Q: The target is a DUF2188 domain-containing protein from Actinomycetes: MSTDAYTWSYLDADGRPTTSDALPALTFPSQGEAEAWFAEEWEEVRAAGVDAVALLRGEDVVYGPMSLQAMGE

The starting antibody Fv, numbered sequentially along each chain: VH: EVQLVESGGSVVQPGRALRLSCAASGIALSSSNSYWVRQAPGKGLEWLGYIRSDGSGTYYADSVKGRFTISRDNSKNTLYLQMNSLRIEDTAVYYCAKFVGYSITYPSQEAVWGQGTTVTVSS VL: QSVLTQPRSVSGSPGQSVTISCTGTSSDKRIAFGISWYQQHPGKAPKFMIYDVSRRPSGVPDRFSGSKSGNTASLIISGLQAEDEADYYCSSESLGRVGVFGGGTQLTVL

Computed backbone of the complex, before any changes:
């Protein structure tokens, strides 16, 4: 399961990984748990200056980058 | 080389069931989400649904929810679409798709699509 | 559920630039993340051209670009070539939900 641990990579507007004290470095045992957490927390993640996210499993990208700036919002 | 090959499309009567397969090679189905898309003759593309990379959930468009089921068999590296209670409006080419990502300094996406398999529902 | 509106058709001459618009009117409380663009030639599977508004997959020429302003995403094709004649679809993505395609735009190269 360690090679299947899921994390969110937080990206700035240039697509580079970014960190801040407001951004938790959480790991999740499943994609569903990672997505459930993000569904609740995405506004706080965006407020911390994150422009896009990628879902990782270990070093593999499951999907993303995916912008947190909803179209027209 | 990553390839997806759909099969199982045929001509069936309304109300019948049909199972489509998508055989993957060069990539494990568990590496990322796996998607089904369809396109009715002369119409646009429609996302049907997907299964999460780890199998932890499946999601469906309202047009097929309750009638279609996405599953996979990792030992055969094959994605399935079980279509029940078929309707004339389900007539379409059905594609499977995967997006392959990279987790280096600048994460990126690539896509792989199958060639499609044709389902015709007619009385 | 999101609705993505595209013009039915656009046209241009070889060497010119064209823009294909994709306008959202989303009222979905769950977020639609980013916009992707797909190219489809007759009888072929769609090809992934742009993701996350403006990023190109490997192998897509840089004459294809994407942008967003307000509620409208745009696919811009510069240096138009005969092979660009195809249908183009925008697509939104939604976390935990199935995304939607726009209705498609037929590009004709005259």

Structures and binding outcomes alike are predictions, not measurements.

The first round is heavy Arg52Asp/Glu110Met with light Ser94Trp. Only Arg52, in CDR-H2, has steady contacts, packing against target Gln31 and salt-bridging target Glu35. What happens?

A: The combination is predicted to be deleterious, and no reliable binding mode emerges. Aspartate may repel Glu35, though no substitution is tested alone.

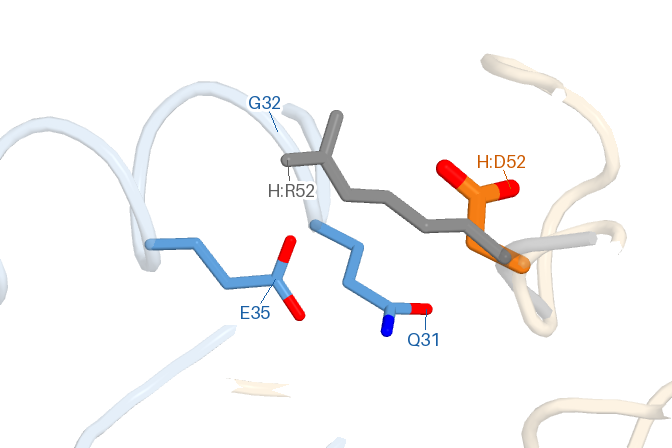
Heavy Arg52Asp near target Gln31, Gly32 and Glu35, with old side chains gray, new ones orange and target residues blue. These views use one predicted model apiece and draw its polar contacts as dashes; the discussion ignores those that don't recur across predictions.

Q: Next is heavy Gly101Val/Gln109Arg with light Ser94Trp. In CDR-H3, Gly101 grazes target Val61 and Gln109 rests against target Gly64.

A: This is predicted to bind better and becomes the parent. Heavy Val101 packs against target Val61 and light Trp94, in CDR-L3, against target Met66, while heavy Arg109 only brushes Gly64. Added hydrophobic contact plausibly helps.

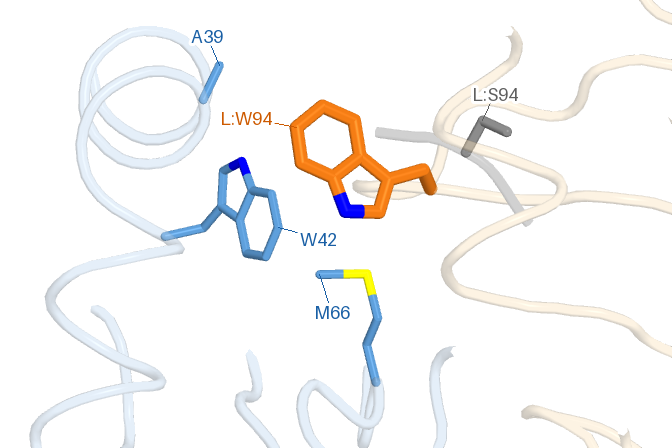
Light Ser94Trp near target Ala39, Trp42 and Met66.

Q: What about heavy Arg52Leu/Arg109Tyr with light Phe33Leu? Both arginines sit as described, and Phe33, in CDR-L1, contacts target Trp42 and Met71.

A: The predicted effect is neutral, so the parent stays. Heavy Leu52 packs against target Gln31 and Glu35 without a salt bridge, while heavy Tyr109 and light Leu33 merely skim the target. New hydrogen bonds from heavy Asp54 and Ser56 may offset the losses.

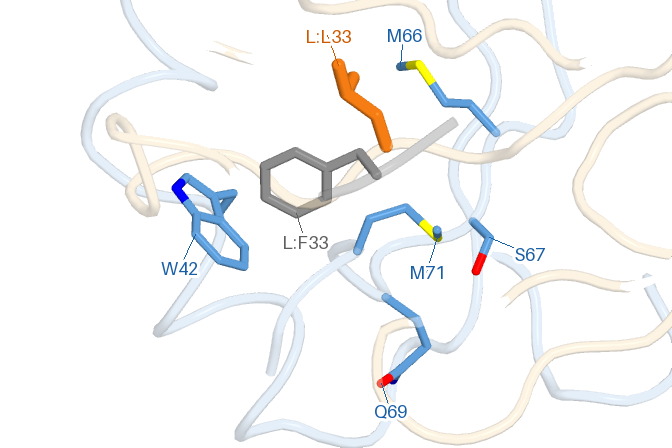
Light Phe33Leu near target Trp42, Met66 and Met71.

Q: And heavy Ser32Phe/Arg52Gln/Pro107Phe? Ser32, in CDR-H1, lies against target Val62, Arg52 pairs with target Glu35, and Pro107 meets target Pro65.

A: These are predicted to destabilize the complex greatly, leaving its arrangement uncertain. Two rigid rings replacing small residues may crowd the interface.

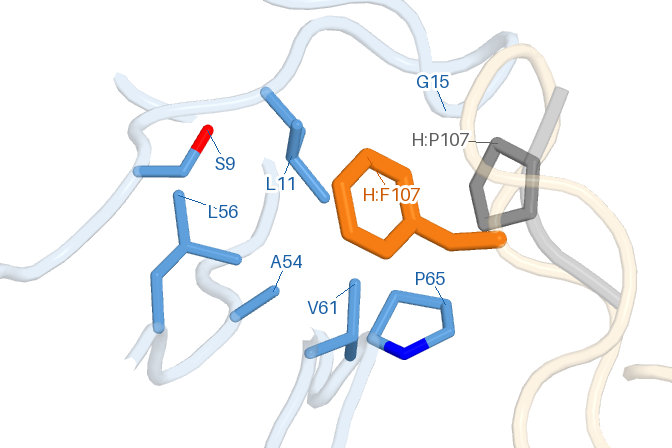
Heavy Pro107Phe near target Leu11, Val61 and Pro65.

Q: Now heavy Ser30Tyr/Asp54Leu with light Ala32Phe. Ser30 hydrogen-bonds to target Arg57, Asp54 contacts target Tyr6 and bonds to the Gln31 backbone, and Ala32 grazes target Met71.

A: The variant is far inferior by the score, with no dependable placement. Leucine cannot make aspartate's side-chain hydrogen bond, which may contribute.

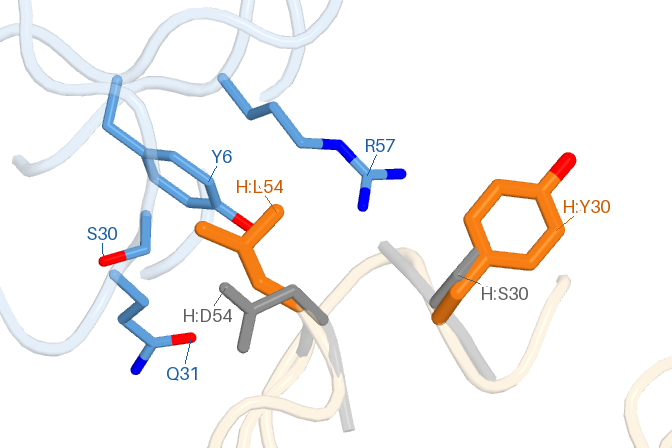
Heavy Asp54Leu/Ser30Tyr, laid onto the parent's pose, near target Tyr6, Gln31 and Arg57.

Q: How does heavy Ser32Met with light Phe33Gln/Leu95Ile fare? Ser32 touches target Val62, and Phe33 target Trp42 and Met71. Leu95 packs against target Phe38 and Met66, with a backbone hydrogen bond to Tyr63.

A: It is expected to reduce affinity sharply, and the docking is unresolved. Polar glutamine may suit that hydrophobic patch poorly, and isoleucine branches differently from leucine.

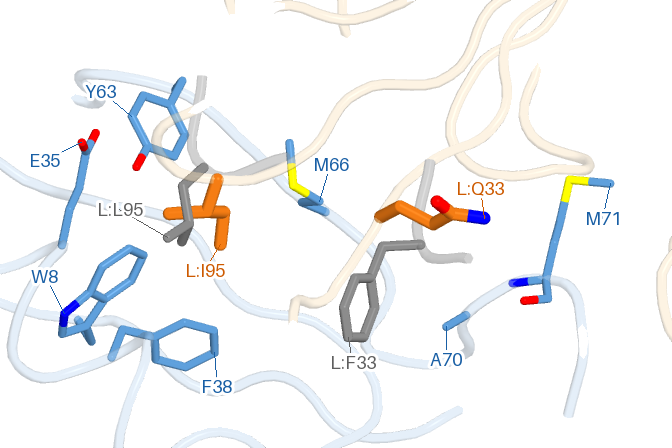
Light Leu95Ile/Phe33Gln near target Phe38, Met66 and Met71.

Q: Take heavy Asn33Asp with light Arg55Tyr/Gly96Arg. Asn33 hydrogen-bonds to target Gln31, Arg55 in CDR-L2 lies against target Pro65, and Gly96 brushes target Tyr63.

A: Predicted binding is much worse, without a trustworthy geometry. Aspartate lacks asparagine's hydrogen-bond donor, and arginine may not fit where glycine sat.

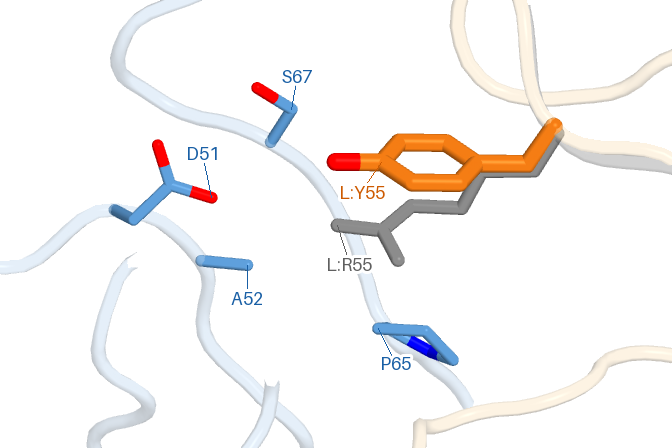
Light Arg55Tyr, laid onto the parent's pose, near target Asp51, Ala52 and Pro65.

Q: What of light Ala32Met/Arg55Asn/Gly96Ile, at those same contacts with target Met71, Pro65 and Tyr63, respectively?

A: They are predicted to be strongly deleterious, and the complex is poorly defined. This round and the previous one both replace light Arg55 and Gly96, so either residue could matter.

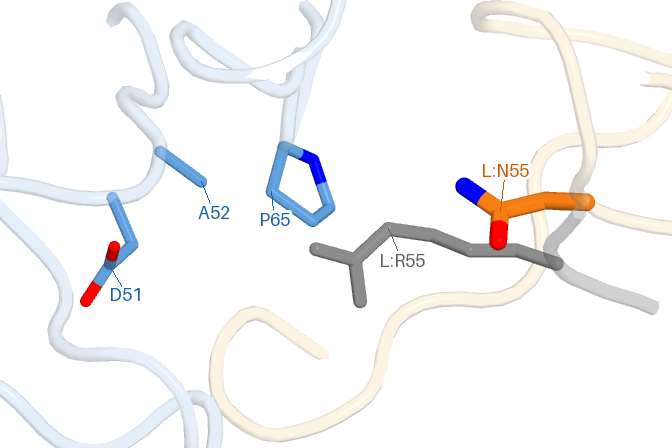
Light Arg55Asn near target Asp51, Ala52 and Pro65.

Q: Then heavy Ser53Gly/Asp54Glu with light Arg97Glu? Ser53 hydrogen-bonds to target Tyr6 and Gln31, Asp54 engages the same pair, and Arg97 has no stable contact.

A: The design is inferior by the score and cannot be placed reliably. Losing serine's hydroxyl and lengthening the acid could disturb CDR-H2's hydrogen bonds.

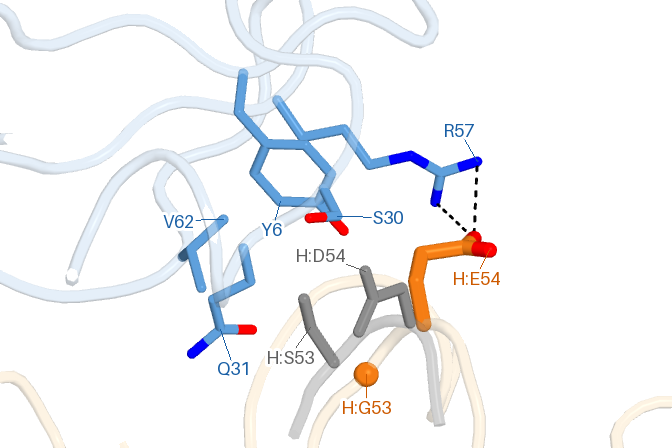
Heavy Asp54Glu/Ser53Gly near target Tyr6, Ser30 and Gln31.

Q: Consider heavy Val101Ile with light Ala32Ser/Arg97Val. Val101 packs against target Val61, Ala32 skims target Met71, and Arg97 has no regular partner.

A: This is predicted to bind worse. Heavy Ile101 additionally reaches target Tyr63, light Ser32 packs against Met71, and light Val97 stays unengaged. Heavy Ser53 loses its bond to target Tyr6, but other contacts appear, so the cause is unclear.

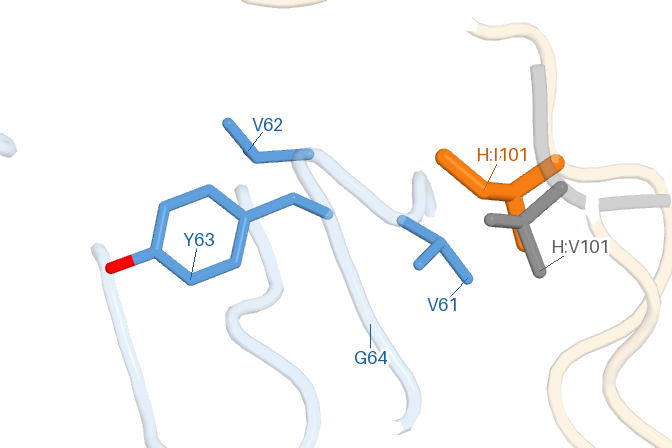
Heavy Val101Ile near target Val61, Val62 and Tyr63.

Q: What follows from heavy Ser32Gly/Glu110Met with light Ala32Tyr? Ser32 rests on target Val62, Glu110 has no steady contact, and Ala32 only edges target Met71.

A: The set is expected to enhance affinity greatly and becomes the parent. Light Tyr32 packs against Met71 and forms a backbone-to-backbone hydrogen bond with it, and light Ile35 also meets Met71. Heavy Gly32 just brushes Val62, and heavy Met110 stays unengaged. Securing the target's tail may help, although phenylalanine and methionine at light 32 appeared in inferior combinations, so bulk is no guarantee.

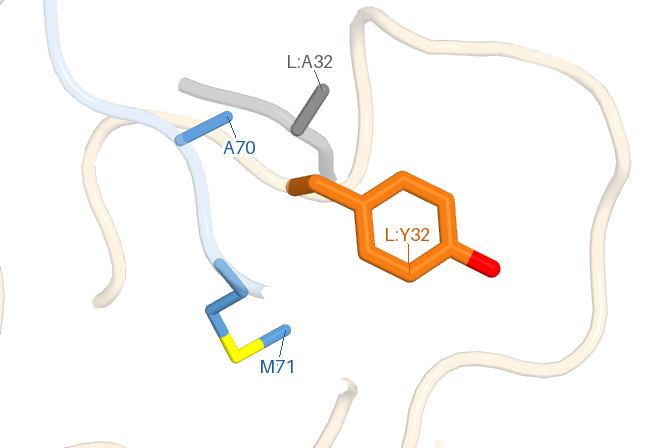
Light Ala32Tyr near target Ala70 and Met71.

Q: Next, heavy Arg52Asp/Ser108Glu with light Ile35Leu. Arg52 now contacts target Gln31, Gly32 and Glu35, Ser108 has no steady partner, and Ile35 touches target Met71.

A: These are predicted to destabilize the complex. The pose shifts, heavy Asp52 retains only Gln31, and heavy Ser53 loses its hydrogen bonds. Heavy Glu108 and light Leu35 make no stable contact. Repulsion from Glu35 would fit both rounds containing Asp52.

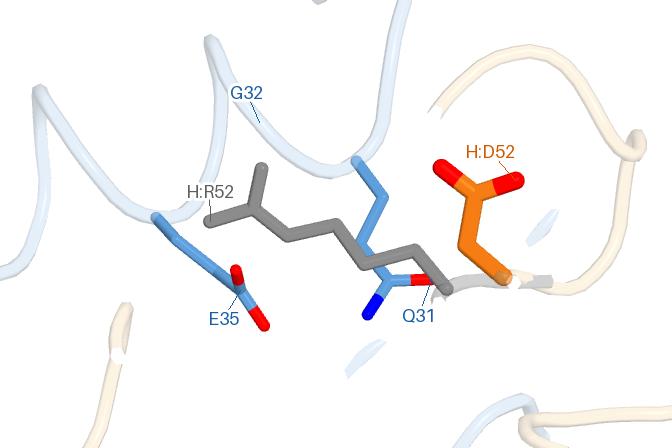
Heavy Arg52Asp near target Gln31, Gly32 and Glu35.

Q: And heavy Pro107Leu with light Ile35Leu/Val98Pro? In this parent neither Pro107 nor Val98 holds a contact, while Ile35 meets target Met71.

A: The result is superior by the score and is carried forward. Heavy Leu107 packs against target Val61 and Pro65, light Leu35 keeps Met71, and light Pro98 has no steady contact. Flexible leucine may fit this hydrophobic spot better than the earlier phenylalanine, though neither is isolated.

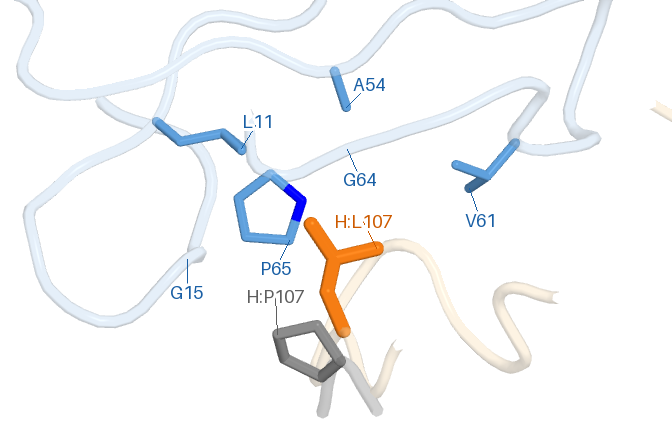
Heavy Pro107Leu near target Leu11, Val61 and Pro65.

Q: How about heavy Ser56Glu with light Phe33Gly/Tyr51Ala? Ser56 hydrogen-bonds to the backbone of target Gly32. Phe33 contacts target Trp42, Leu68, Gln69 and Ala70, and framework Tyr51 lies against target Pro65.

A: A large reduction in affinity is expected, with no settled binding mode. Removing two aromatic rings probably strips away substantial packing.

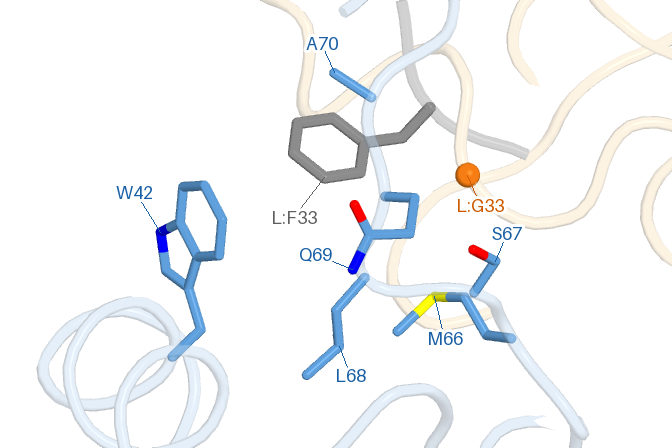
Light Phe33Gly near target Trp42, Leu68, Gln69 and Ala70.

Q: Now heavy Arg52Ser/Tyr106Val with light Phe33Tyr. Arg52 salt-bridges target Glu35, Tyr106 has no stable contact, and Phe33 occupies the patch around target Trp42.

A: This is predicted to bind much worse. Heavy Ser52 reaches only target Gln31, heavy Val106 is unengaged, and light Tyr33 keeps phenylalanine's partners. Light Trp94 loses target Leu68, and light Leu95 loses target Trp8 and Ala39. Unlike leucine earlier, serine gives up Glu35 entirely, which may contribute.

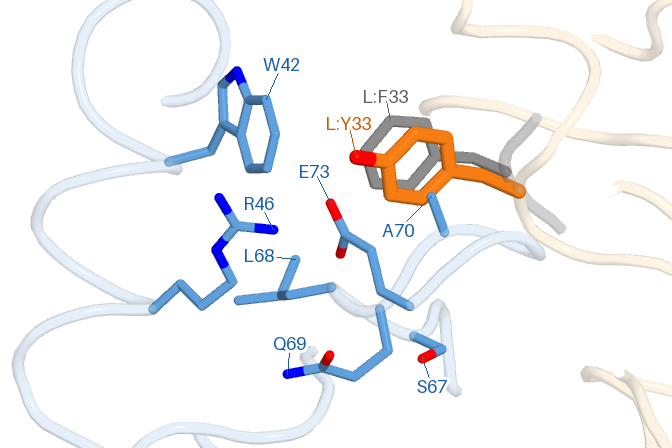
Light Phe33Tyr near target Trp42, Leu68, Gln69 and Ala70.

Q: Which design is best overall?

A: The parent from round 13, carrying heavy Ser32Gly/Gly101Val/Pro107Leu/Gln109Arg/Glu110Met and light Ala32Tyr/Ile35Leu/Ser94Trp/Val98Pro. It is predicted to bind far better than the start, with moderate confidence in the interface.

Its sequence: VH: EVQLVESGGSVVQPGRALRLSCAASGIALSSGNSYWVRQAPGKGLEWLGYIRSDGSGTYYADSVKGRFTISRDNSKNTLYLQMNSLRIEDTAVYYCAKFVVYSITYLSRMAVWGQGTTVTVSS VL: QSVLTQPRSVSGSPGQSVTISCTGTSSDKRIYFGLSWYQQHPGKAPKFMIYDVSRRPSGVPDRFSGSKSGNTASLIISGLQAEDEADYYCSSEWLGRPGVFGGGTQLTVL

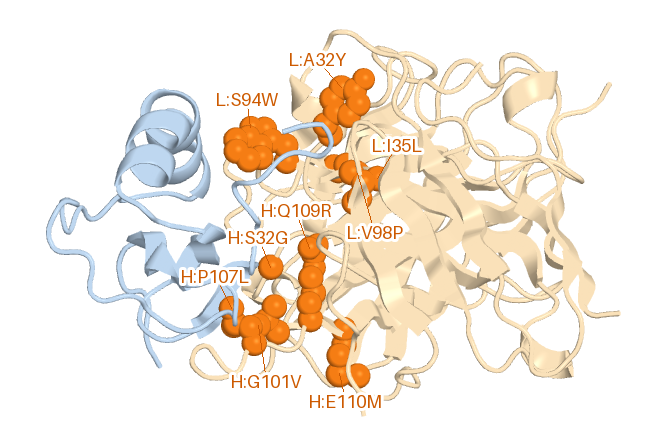
The final complex, with the target pale blue, the binder pale orange and side chains that differ from the start as orange spheres.

Q: What does this target want from a binder?

A: Since substitutions came in groups, individual preferences are inferences. Around target Tyr6, Gln31 and Gly32, the predictions favor short hydrogen-bonding side chains: heavy Asn33, Ser53, Asp54 and Ser56. Heavy Arg52 complements target Glu35, though leucine was tolerated in one combination. Target Val61 and Pro65 suit aliphatic residues, with heavy Val101, Ile104 and Leu107 on the former, and Leu107 joining light Tyr51 and Arg55 on the latter.

Light Phe33, Trp94 and Leu95 supply large hydrophobic side chains for the patch around target Phe38, Trp42, Met66 and Leu68. Light Tyr32 and Leu35 pack against target Met71, while light Asp52 and Lys68 hydrogen-bond to the backbone of the target's tail.

The predictions argue against aspartate at heavy 52, bulk at heavy 32 or light 96, glycine or glutamine at light 33, and disturbing the CDR-H2 hydrogen bonds.